# Side-chain substitutions in a nanobody against a NUDIX protein

The target is a NUDIX domain-containing protein from Actinomycetes.

Target sequence: MRWPVSVKGVLFDDVGEVLLGLNDRDEWELIGGRLEHGEQPEEALVREFREESGLDVVPSGLVTAYCFDPVPGRTVLIVAYRCLLIGGRLRGSDEHSNVRFHPLPLPSSLALPHGYRHAIELCS

Starting nanobody, numbered sequentially along the chain: QVQLQESGGGLVQAGGSLRLSCTTSGRTFNIVVYSWFRQAPGEEREFVGAILWSGPTAYYADSVKGRFTISRDNAKNTFYLQMNSLKTEDTAVYYCAALVKVEGSLYGKTRYWGQGTQVTVSS

A model of the two together, with the target as the first chain:
């Protein structure tokens, strides 16, 4: 059994707001994406942040790893890292119609999967 | 305040190597990331690579991966960019930068820049 690996980053701005992107299912998610062949998880994170948000980041520590079914029957291994912002200009991507910083605490009504909420809590 | 100064820029033939140095001074206590950027004429400043002050691993832009290496000597408050297999496309002003935690702030960060050093790669 092989599960796809998705690497996600927790990025706070200078006032403690967290970066999230709105996907095509109208759910908020941490920025990141699939690990590619020959790539270390941290490399994937840096590449995905640039591609999806326009931001340059550095992974600064592993937070958590867990399995998640974003749709029923499709398990993905999530590996979440803390990140530090080092440059770039925030912009959206083809995968996210809205990428923006959200103030904490996140509203309970925000469509954000529990695993991402937990990863953010572990960084707070 | 953190001050940064690059050195080691110059003219080099394609295929050659060059090592840049960046010396940091001032209140260096709170540095968390050392990084290198570059800017070619008429282009935006682009990320080259970075290394955590505390961590062993450096991260690089795809265009330089495998050719450039970042290292640091925390005892000397200096970090380096070793550039090998240089191409004419690497011609740019190279800037070092330090990301610094703001004292008394849980999340605040400030970035300080060097003044830049010219690297010119001739064919």
């Amino acid at each position: 059994m092989r599960w796809p690996v998705s690497v996600k980053g927790v990025l706070f701005d200078d006032v403690g707001e967290v970066l999230l992107g709105l996907n095509d299912r109208d759910e908020w998610e941490l920025i990141g994406g699939r690990l590619e062949h020959g790539e270390q998880p941290e490399e994937a994170l840096v590449r995905e942040f640039r591609e999806e948000s326009g931001l340059d980041v550095v992974p600064s520590g592993l937070v958590t790893a867990y399995c998640f079914d974003p749709v029923p029957g499709r398990t993905v291994l999530i590996v979440a890292y803390r990140c530090l912002l080092i440059g770039g200009r925030l912009r959206g991507s083809d995968e996210h119609s809205n990428v923006r910083f959200h103030p904490l605490p996140l509203p309970s009504s925000l469509a954000l999967p529990h695993g991402y909420r937990h990863a953010i809590e572990l960084c707070s | 305040q953190v001050q940064l100064q690059e050195s080691g820029g110059g003219l080099v033939q394609a295929g050659g190597s060059l090592r840049l140095s960046c010396t940091t001074s001032g209140r260096t206590f709170n540095i968390v990331v050392y990084s290198w950027f570059r800017q070619a004429p008429g282009e935006e400043r682009e990320f080259v690579g970075a290394i955590l002050w505390s961590g062993p691993t450096a991260y690089y832009a795809d265009s330089v991966k495998g050719r450039f290496t970042i290292s640091r000597d925390n005892a000397k408050n200096t970090f380096y960019l070793q550039m090998n297999s240089l191409k004419t496309e690497d011609t740019a002003v190279y800037y070092c930068a330090a990301l610094v935690k703001v004292e008394g702030s849980l999340y605040g960060k400030t970035r300080y820049w060097g003044q830049g050093t010219q690297v010119t790669v001739s064919s």

Every structure and change in binding described here is a computed prediction, not a measurement.

1. The first variant changes the binder's valine 33 to threonine in CDR1, where the valine rests against target Ile86. The result is a large loss of predicted affinity. The variant cannot be placed on the target with confidence. Threonine is nearly valine's shape, so the likely problem is a polar hydroxyl where a methyl group suited the hydrophobic surroundings.

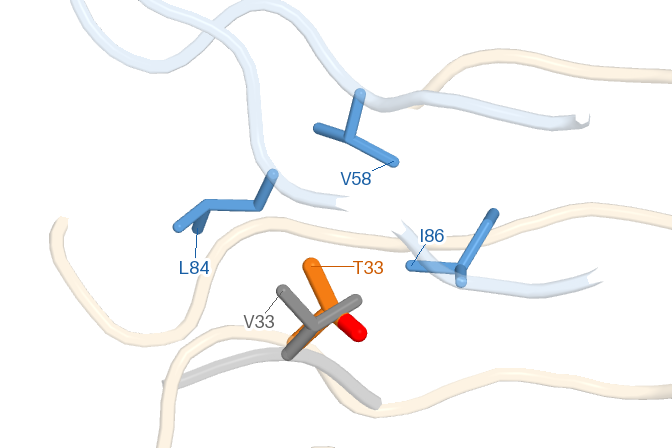
Valine 33 to threonine, overlaid on the earlier pose, with the old side chain gray, the new one orange, and target Val58, Leu84 and Ile86 blue. These views use one predicted model apiece and draw its polar contacts as dashes; a bond that most other predictions lack is treated as absent in the text.

2. This variant changes valine 33 to tyrosine, putting an aromatic ring in place of the small side chain that meets target Ile86. In the predictions, it appears to compromise binding severely. Again no reliable pose emerges, perhaps because the rigid ring needs more room than the site offers.

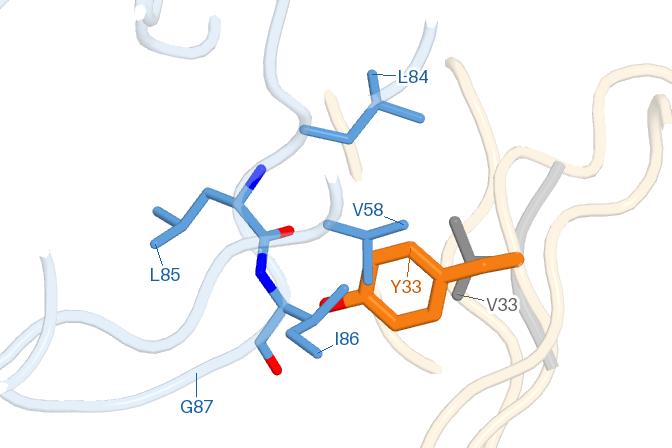
Valine 33 to tyrosine, overlaid on the earlier pose, with target Val58 and Leu84 through Gly87.

3. In CDR3, leucine 106 to lysine replaces a residue that makes no lasting contact with the target. In terms of predicted binding, this is an improvement, and the variant becomes the best design so far. Lys106 forms a hydrogen bond to the backbone of target Ser124. Its flexible chain ends in a donor group that leucine lacks, which plausibly explains the gain.

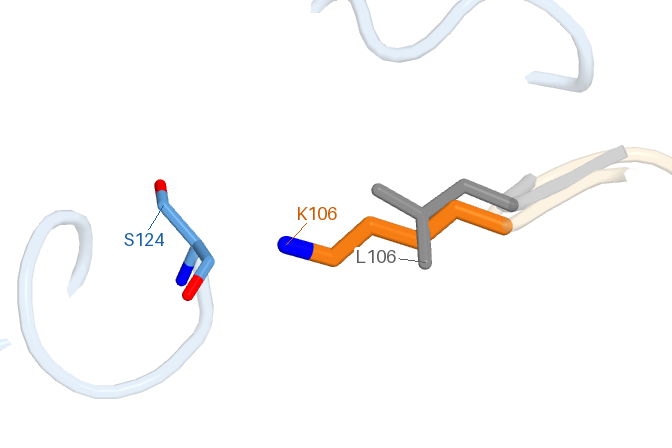
Leucine 106 to lysine, beside target Ser124.

4. Two CDR2 substitutions come together: tryptophan 53 to arginine and alanine 58 to glycine. Neither old residue touches the target consistently. The pair is predicted to strengthen binding, and both are carried forward with Lys106. The new residues do not settle against the target either, so the contacts leave the gain unexplained, and neither substitution can be credited alone.

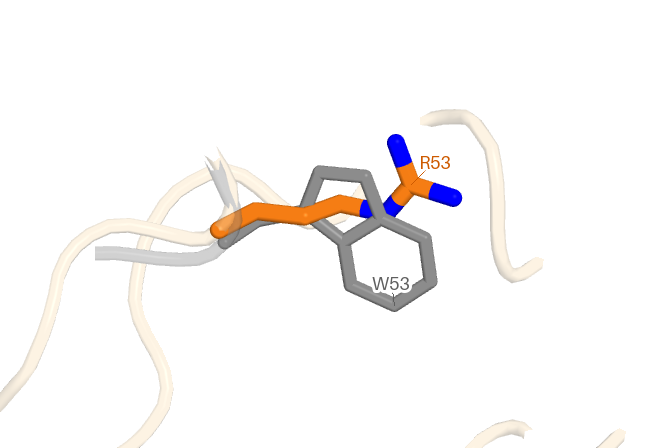
Tryptophan 53 to arginine, with no target residue near enough to draw.

5. Valine 33 to lysine brings a positive charge to the position that meets target Ile86. This substitution is expected to lower affinity sharply, and Val33 stays. No dependable bound arrangement is found. A likely reason is the cost of taking a charged group out of water and setting it among hydrophobic side chains.

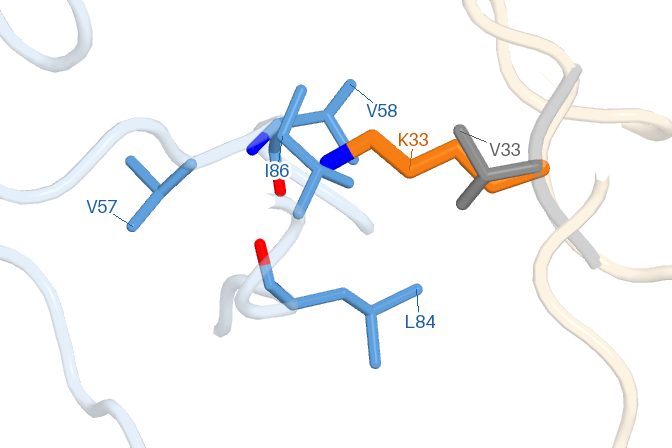
Valine 33 to lysine, overlaid on the earlier pose, with target Val57, Val58, Leu84 and Ile86.

6. Tyrosine 59 to glutamine alters a CDR2 residue that lies across target Glu42, Val46, Val58 and Pro59. The variant shows a loss of predicted affinity and is set aside. Gln59 touches target Val46 and Ile86 and hydrogen bonds to the backbone of Val57, while binder Phe47 loses contact with target Asp56. The new bond apparently cannot make up for the ring's broad packing.

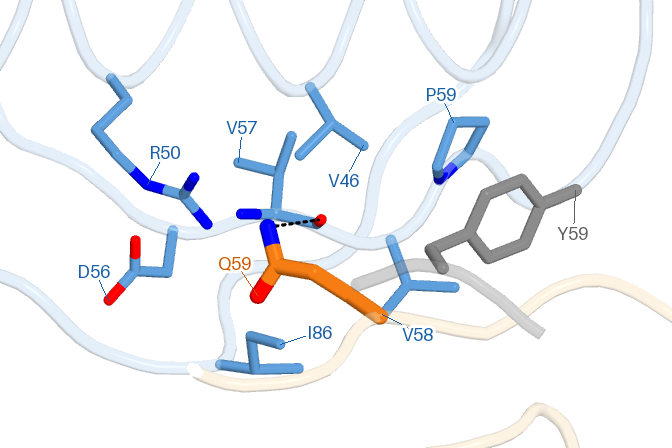
Tyrosine 59 to glutamine, among target residues including Val46, Val57, Val58, Pro59 and Ile86.

7. Lysine 109 to asparagine changes a CDR3 residue whose backbone hydrogen bonds to target Asp14. By the computed result, the substitution appears neutral, and Lys109 is retained. Asn109 makes the same bond. Because that interaction uses the binder's main chain, it probably needs neither lysine's length nor its charge.

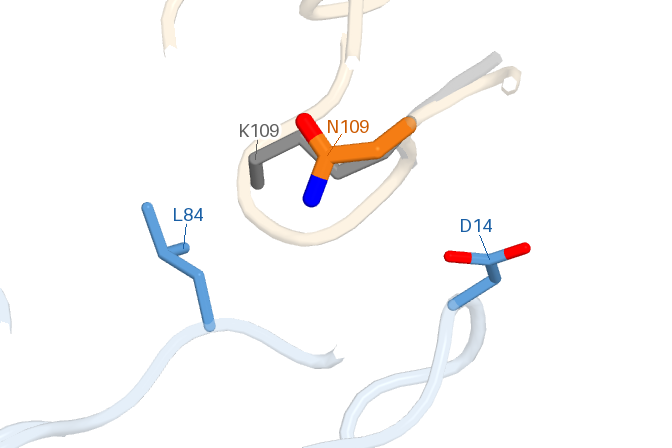
Lysine 109 to asparagine, with target Asp14 and Leu84.

8. Valine 33 to methionine lengthens the side chain that sits against target Ile86. For predicted binding, this is neither a gain nor a loss, so the best design so far keeps valine. Met33 reaches both Val58 and Ile86 on the target. Binder Phe37 gains packing against Ile86, binder Arg111 loses it, and binder Phe47 parts from target Asp56. Methionine is probably tolerated because it is both nonpolar and flexible enough to fit.

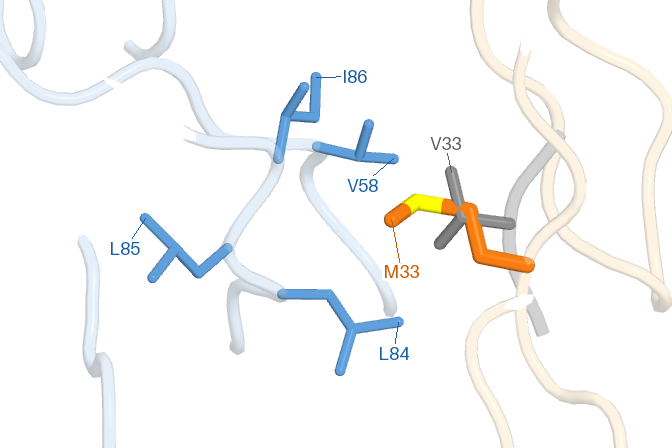
Valine 33 to methionine, with target Val58, Leu84, Leu85 and Ile86.

9. Leucine 52 to isoleucine moves the branch point of a CDR2 side chain that contacts target Val58 and Ser60. The change weakens modelled binding and is dropped. Ile52 still meets Val58 but no longer Ser60. The two amino acids are alike in size and hydrophobicity, so shape is the likely cause: branching nearer the backbone seems to cover this surface less well.

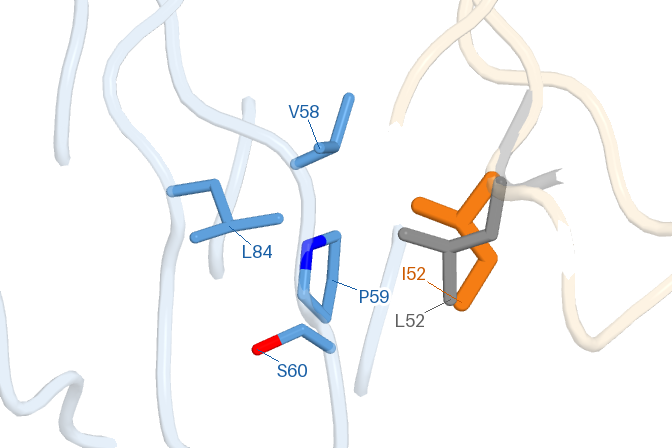
Leucine 52 to isoleucine, with target Val58, Pro59, Ser60 and Leu84.

10. Lysine 109 to arginine exchanges one basic side chain for another where the binder's backbone bonds to target Asp14. The substitution is expected to leave affinity about where it was, and it is not adopted. Arg109 preserves the backbone bond. As with asparagine, this suggests that the end of the side chain matters little here.

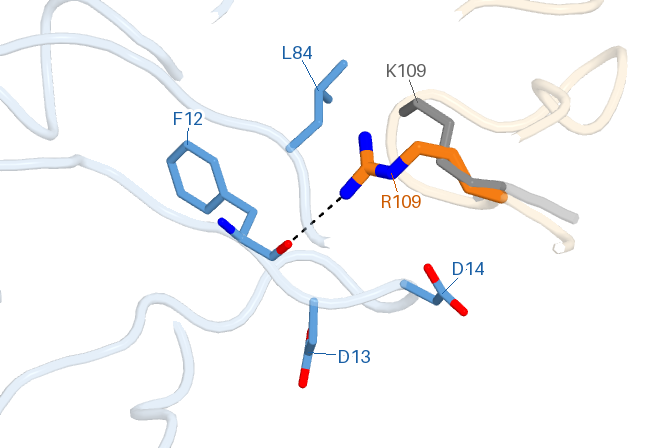
Lysine 109 to arginine, with target Phe12, Asp13, Asp14 and Leu84.

11. Arginine 111 to glutamine changes a CDR3 residue that leans on target Ile86 and hydrogen bonds to its backbone. The outcome is a gain in predicted affinity, and Gln111 joins the best design so far. Glutamine keeps both interactions, while binder Phe37 now contacts target Ile86 and binder Lys109 contacts target Leu84. A shorter, uncharged side chain may supply the same hydrogen bond while letting its neighbors settle closer to this hydrophobic patch.

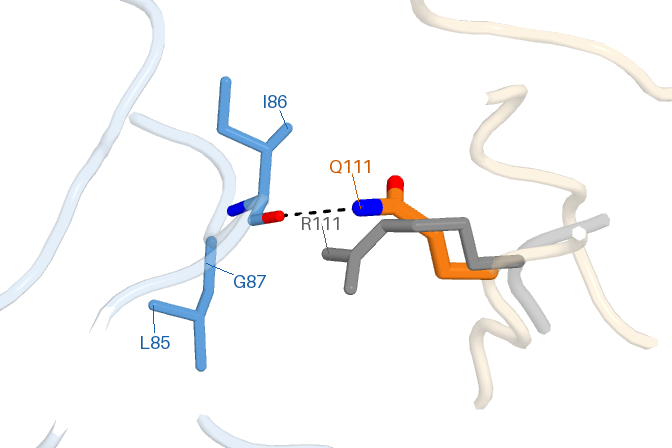
Arginine 111 to glutamine, with target Leu85, Ile86 and Gly87.

12. Valine 33 to glutamine puts a neutral amide at the position facing target Ile86. In the predictions, this appears to compromise binding badly, and the variant is discarded. The nanobody adopts a different pose, with Gln33 hydrogen bonded to the backbone of target Leu85. Since the similarly sized methionine is tolerated, polarity is a likelier cause than length.

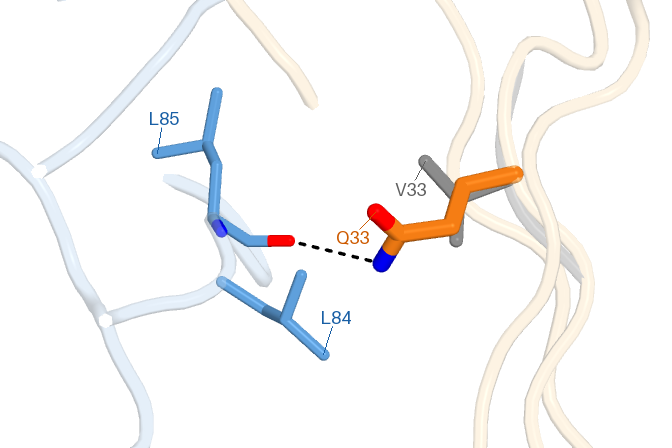
Valine 33 to glutamine, with the earlier binder overlaid on the new pose beside target Leu84 and Leu85.

13. This variant combines valine 32 to tyrosine in CDR1 with lysine 109 to valine. Val32 only grazes target Leu84, whereas Lys109 rests on it and makes the backbone bond to target Asp14. In terms of predicted binding, the pair is a step backward from the best design so far. Binder Tyr32 and Leu99 now lie against target Leu84, and binder Val33 reaches target Val58, but Val109 has no sustained contact. Valine's branching may disturb the CDR3 backbone, although the two substitutions' effects cannot be separated.

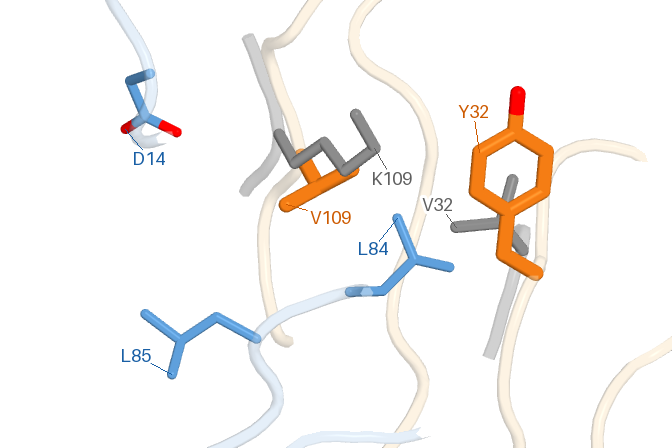
Valine 32 to tyrosine and lysine 109 to valine, with target Asp14, Leu84 and Leu85.

14. Tyrosine 107 to lysine replaces a CDR3 ring that nestles against target Phe12, Asp14, Val15 and Gly16. The substitution is predicted to weaken binding, and Tyr107 stays. Lys107 merely brushes target Phe12, Cys123 and Ser124. Binder Leu52 loses target Val58, and binder Lys109 loses its bond to Asp14, though binder Val33 and Leu99 pick up target Val58 and Leu84, respectively. A slender, charged chain is probably a poor substitute for a broad ring against this target loop.

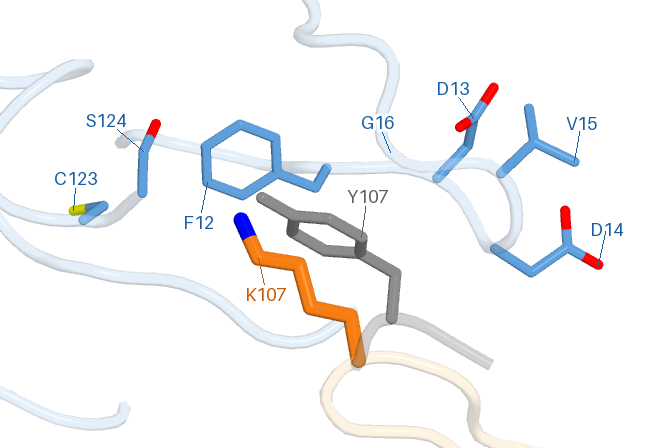
Tyrosine 107 to lysine, with target Phe12 through Gly16, Cys123 and Ser124.

15. Tyrosine 59 to arginine puts a positive charge where the ring spans target Glu42, Val46, Val58 and Pro59. This is expected to lower affinity, and it is not kept. Arg59 forms a salt bridge with Glu42, stays against Val58 and Pro59, and hydrogen bonds to the Pro59 backbone, but gives up Val46. Elsewhere, binder Val33 meets target Val58, binder Phe37 meets target Asp56, and binder Glu44 forms a salt bridge with target Arg50. The added polar interactions may not repay the cost of shedding water and losing the ring's fit.

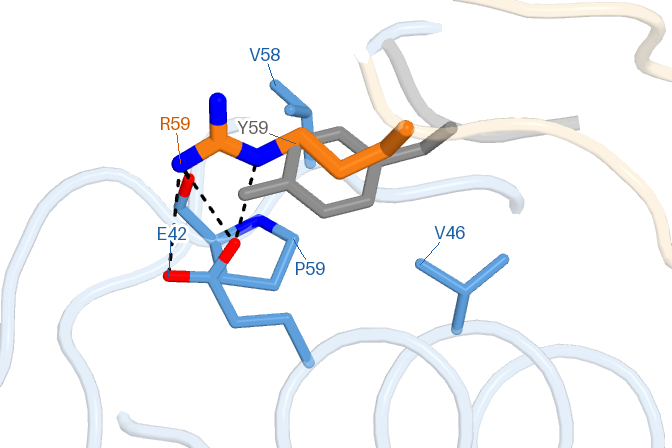
Tyrosine 59 to arginine, with target Glu42, Val46, Val58 and Pro59.

16. Lysine 106 to arginine comes together with lysine 109 to tyrosine. In the best design so far, Lys106 only skims target Ser124, while Lys109 bonds to target Asp14 and touches Leu84. The variant shows a large loss of predicted affinity and is set aside. The nanobody sits differently, with Arg106 making no consistent contact and Tyr109 lying on target Leu85 and Gly87, its backbone hydrogen bonded to that of Gly88. The ring may favor this other arrangement, but neither substitution is tested alone.

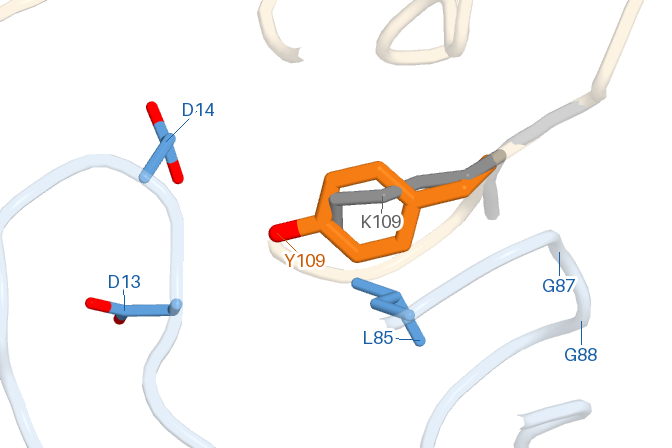
Lysine 109 to tyrosine, with the earlier binder overlaid on the new pose beside target Asp13, Asp14, Leu85, Gly87 and Gly88.

17. Glycine 108 to leucine adds a side chain at a CDR3 position in glancing contact with target Asp14. The computed effect on binding appears neutral, so glycine remains. Leu108 presses against Asp14, while the backbone bond from binder Lys109 to that residue disappears. The two effects may roughly cancel, which suggests that the bond is replaceable.

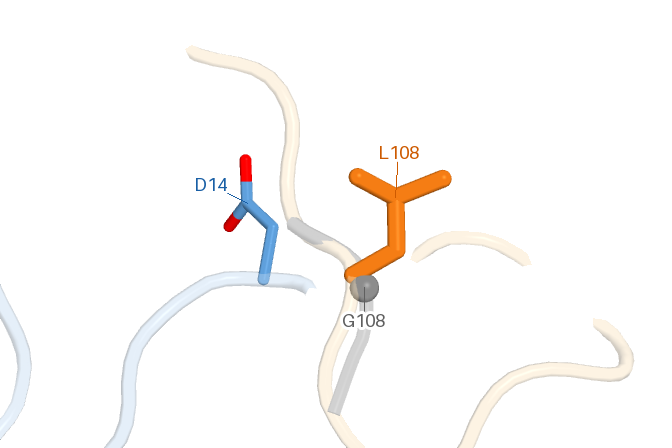
Glycine 108 to leucine, beside target Asp14.

18. This variant pairs alanine 50 to isoleucine in CDR2 with tyrosine 107 to phenylalanine. Ala50 lightly touches target Val58 and Ile86, and Tyr107 covers target Phe12, Asp14, Val15 and Gly16. For predicted binding, this is a large step backward from the best design so far. Ile50 fits against Val58 and Ile86, but binder Phe37 loses Ile86. Phe107 retains only Phe12 and Gly16, and binder Lys109 no longer bonds to Asp14. Crowding by the isoleucine, loss of the tyrosine hydroxyl, or both could be responsible.

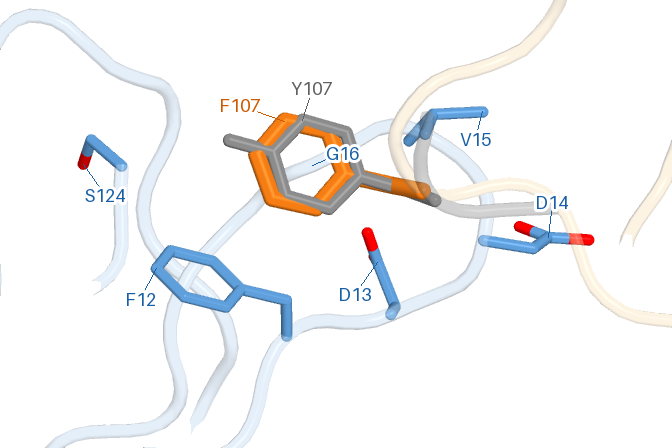
Tyrosine 107 to phenylalanine, with target Phe12 through Gly16 and Ser124.

The best design overall is variant 11, which carries leucine 106 to lysine, tryptophan 53 to arginine, alanine 58 to glycine and arginine 111 to glutamine. It is predicted to bind far better than the starting nanobody, and its interface is modelled with confidence.

Final sequence: QVQLQESGGGLVQAGGSLRLSCTTSGRTFNIVVYSWFRQAPGEEREFVGAILRSGPTGYYADSVKGRFTISRDNAKNTFYLQMNSLKTEDTAVYYCAALVKVEGSKYGKTQYWGQGTQVTVSS

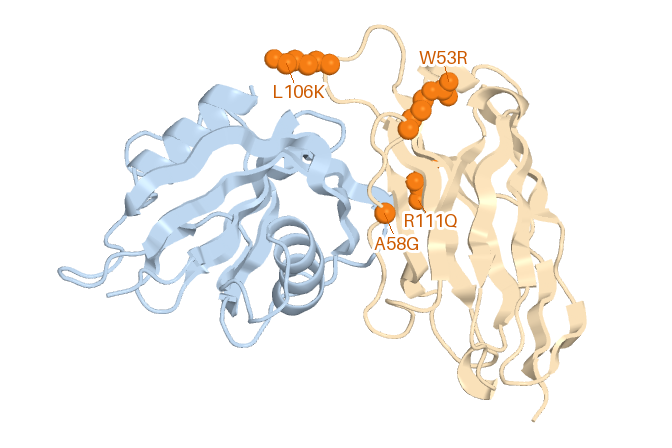
The whole final complex, with the target pale blue, the binder pale orange, and side chains that differ from the start as orange spheres.

The predictions favor a binder that surrounds target Ile86 with nonpolar surface, supplied here by Val33 and the framework residues Phe37 and Phe47. Binder position 33 needs a hydrophobic side chain that is small or flexible, such as valine or methionine. At position 111, glutamine is preferred to arginine for bonding to the backbone of target Ile86. Beyond that patch, the predictions favor two binder tyrosines: Tyr59 across target Glu42, Val46, Val58 and Pro59, and Tyr107 against target Phe12 and the adjoining loop. Leucine at binder position 52 suits target Val58 and Ser60 better than isoleucine does.

Binder position 109 reaches target Asp14 through its backbone and accepts lysine, arginine or asparagine. Lysine is favored over leucine at 106, and the pairing of Arg53 with Gly58 helps for reasons the contacts do not reveal. The changes to avoid are polar, charged or bulky aromatic side chains at position 33, and trading either interface tyrosine for a flexible polar chain, even one that adds a hydrogen bond or a salt bridge.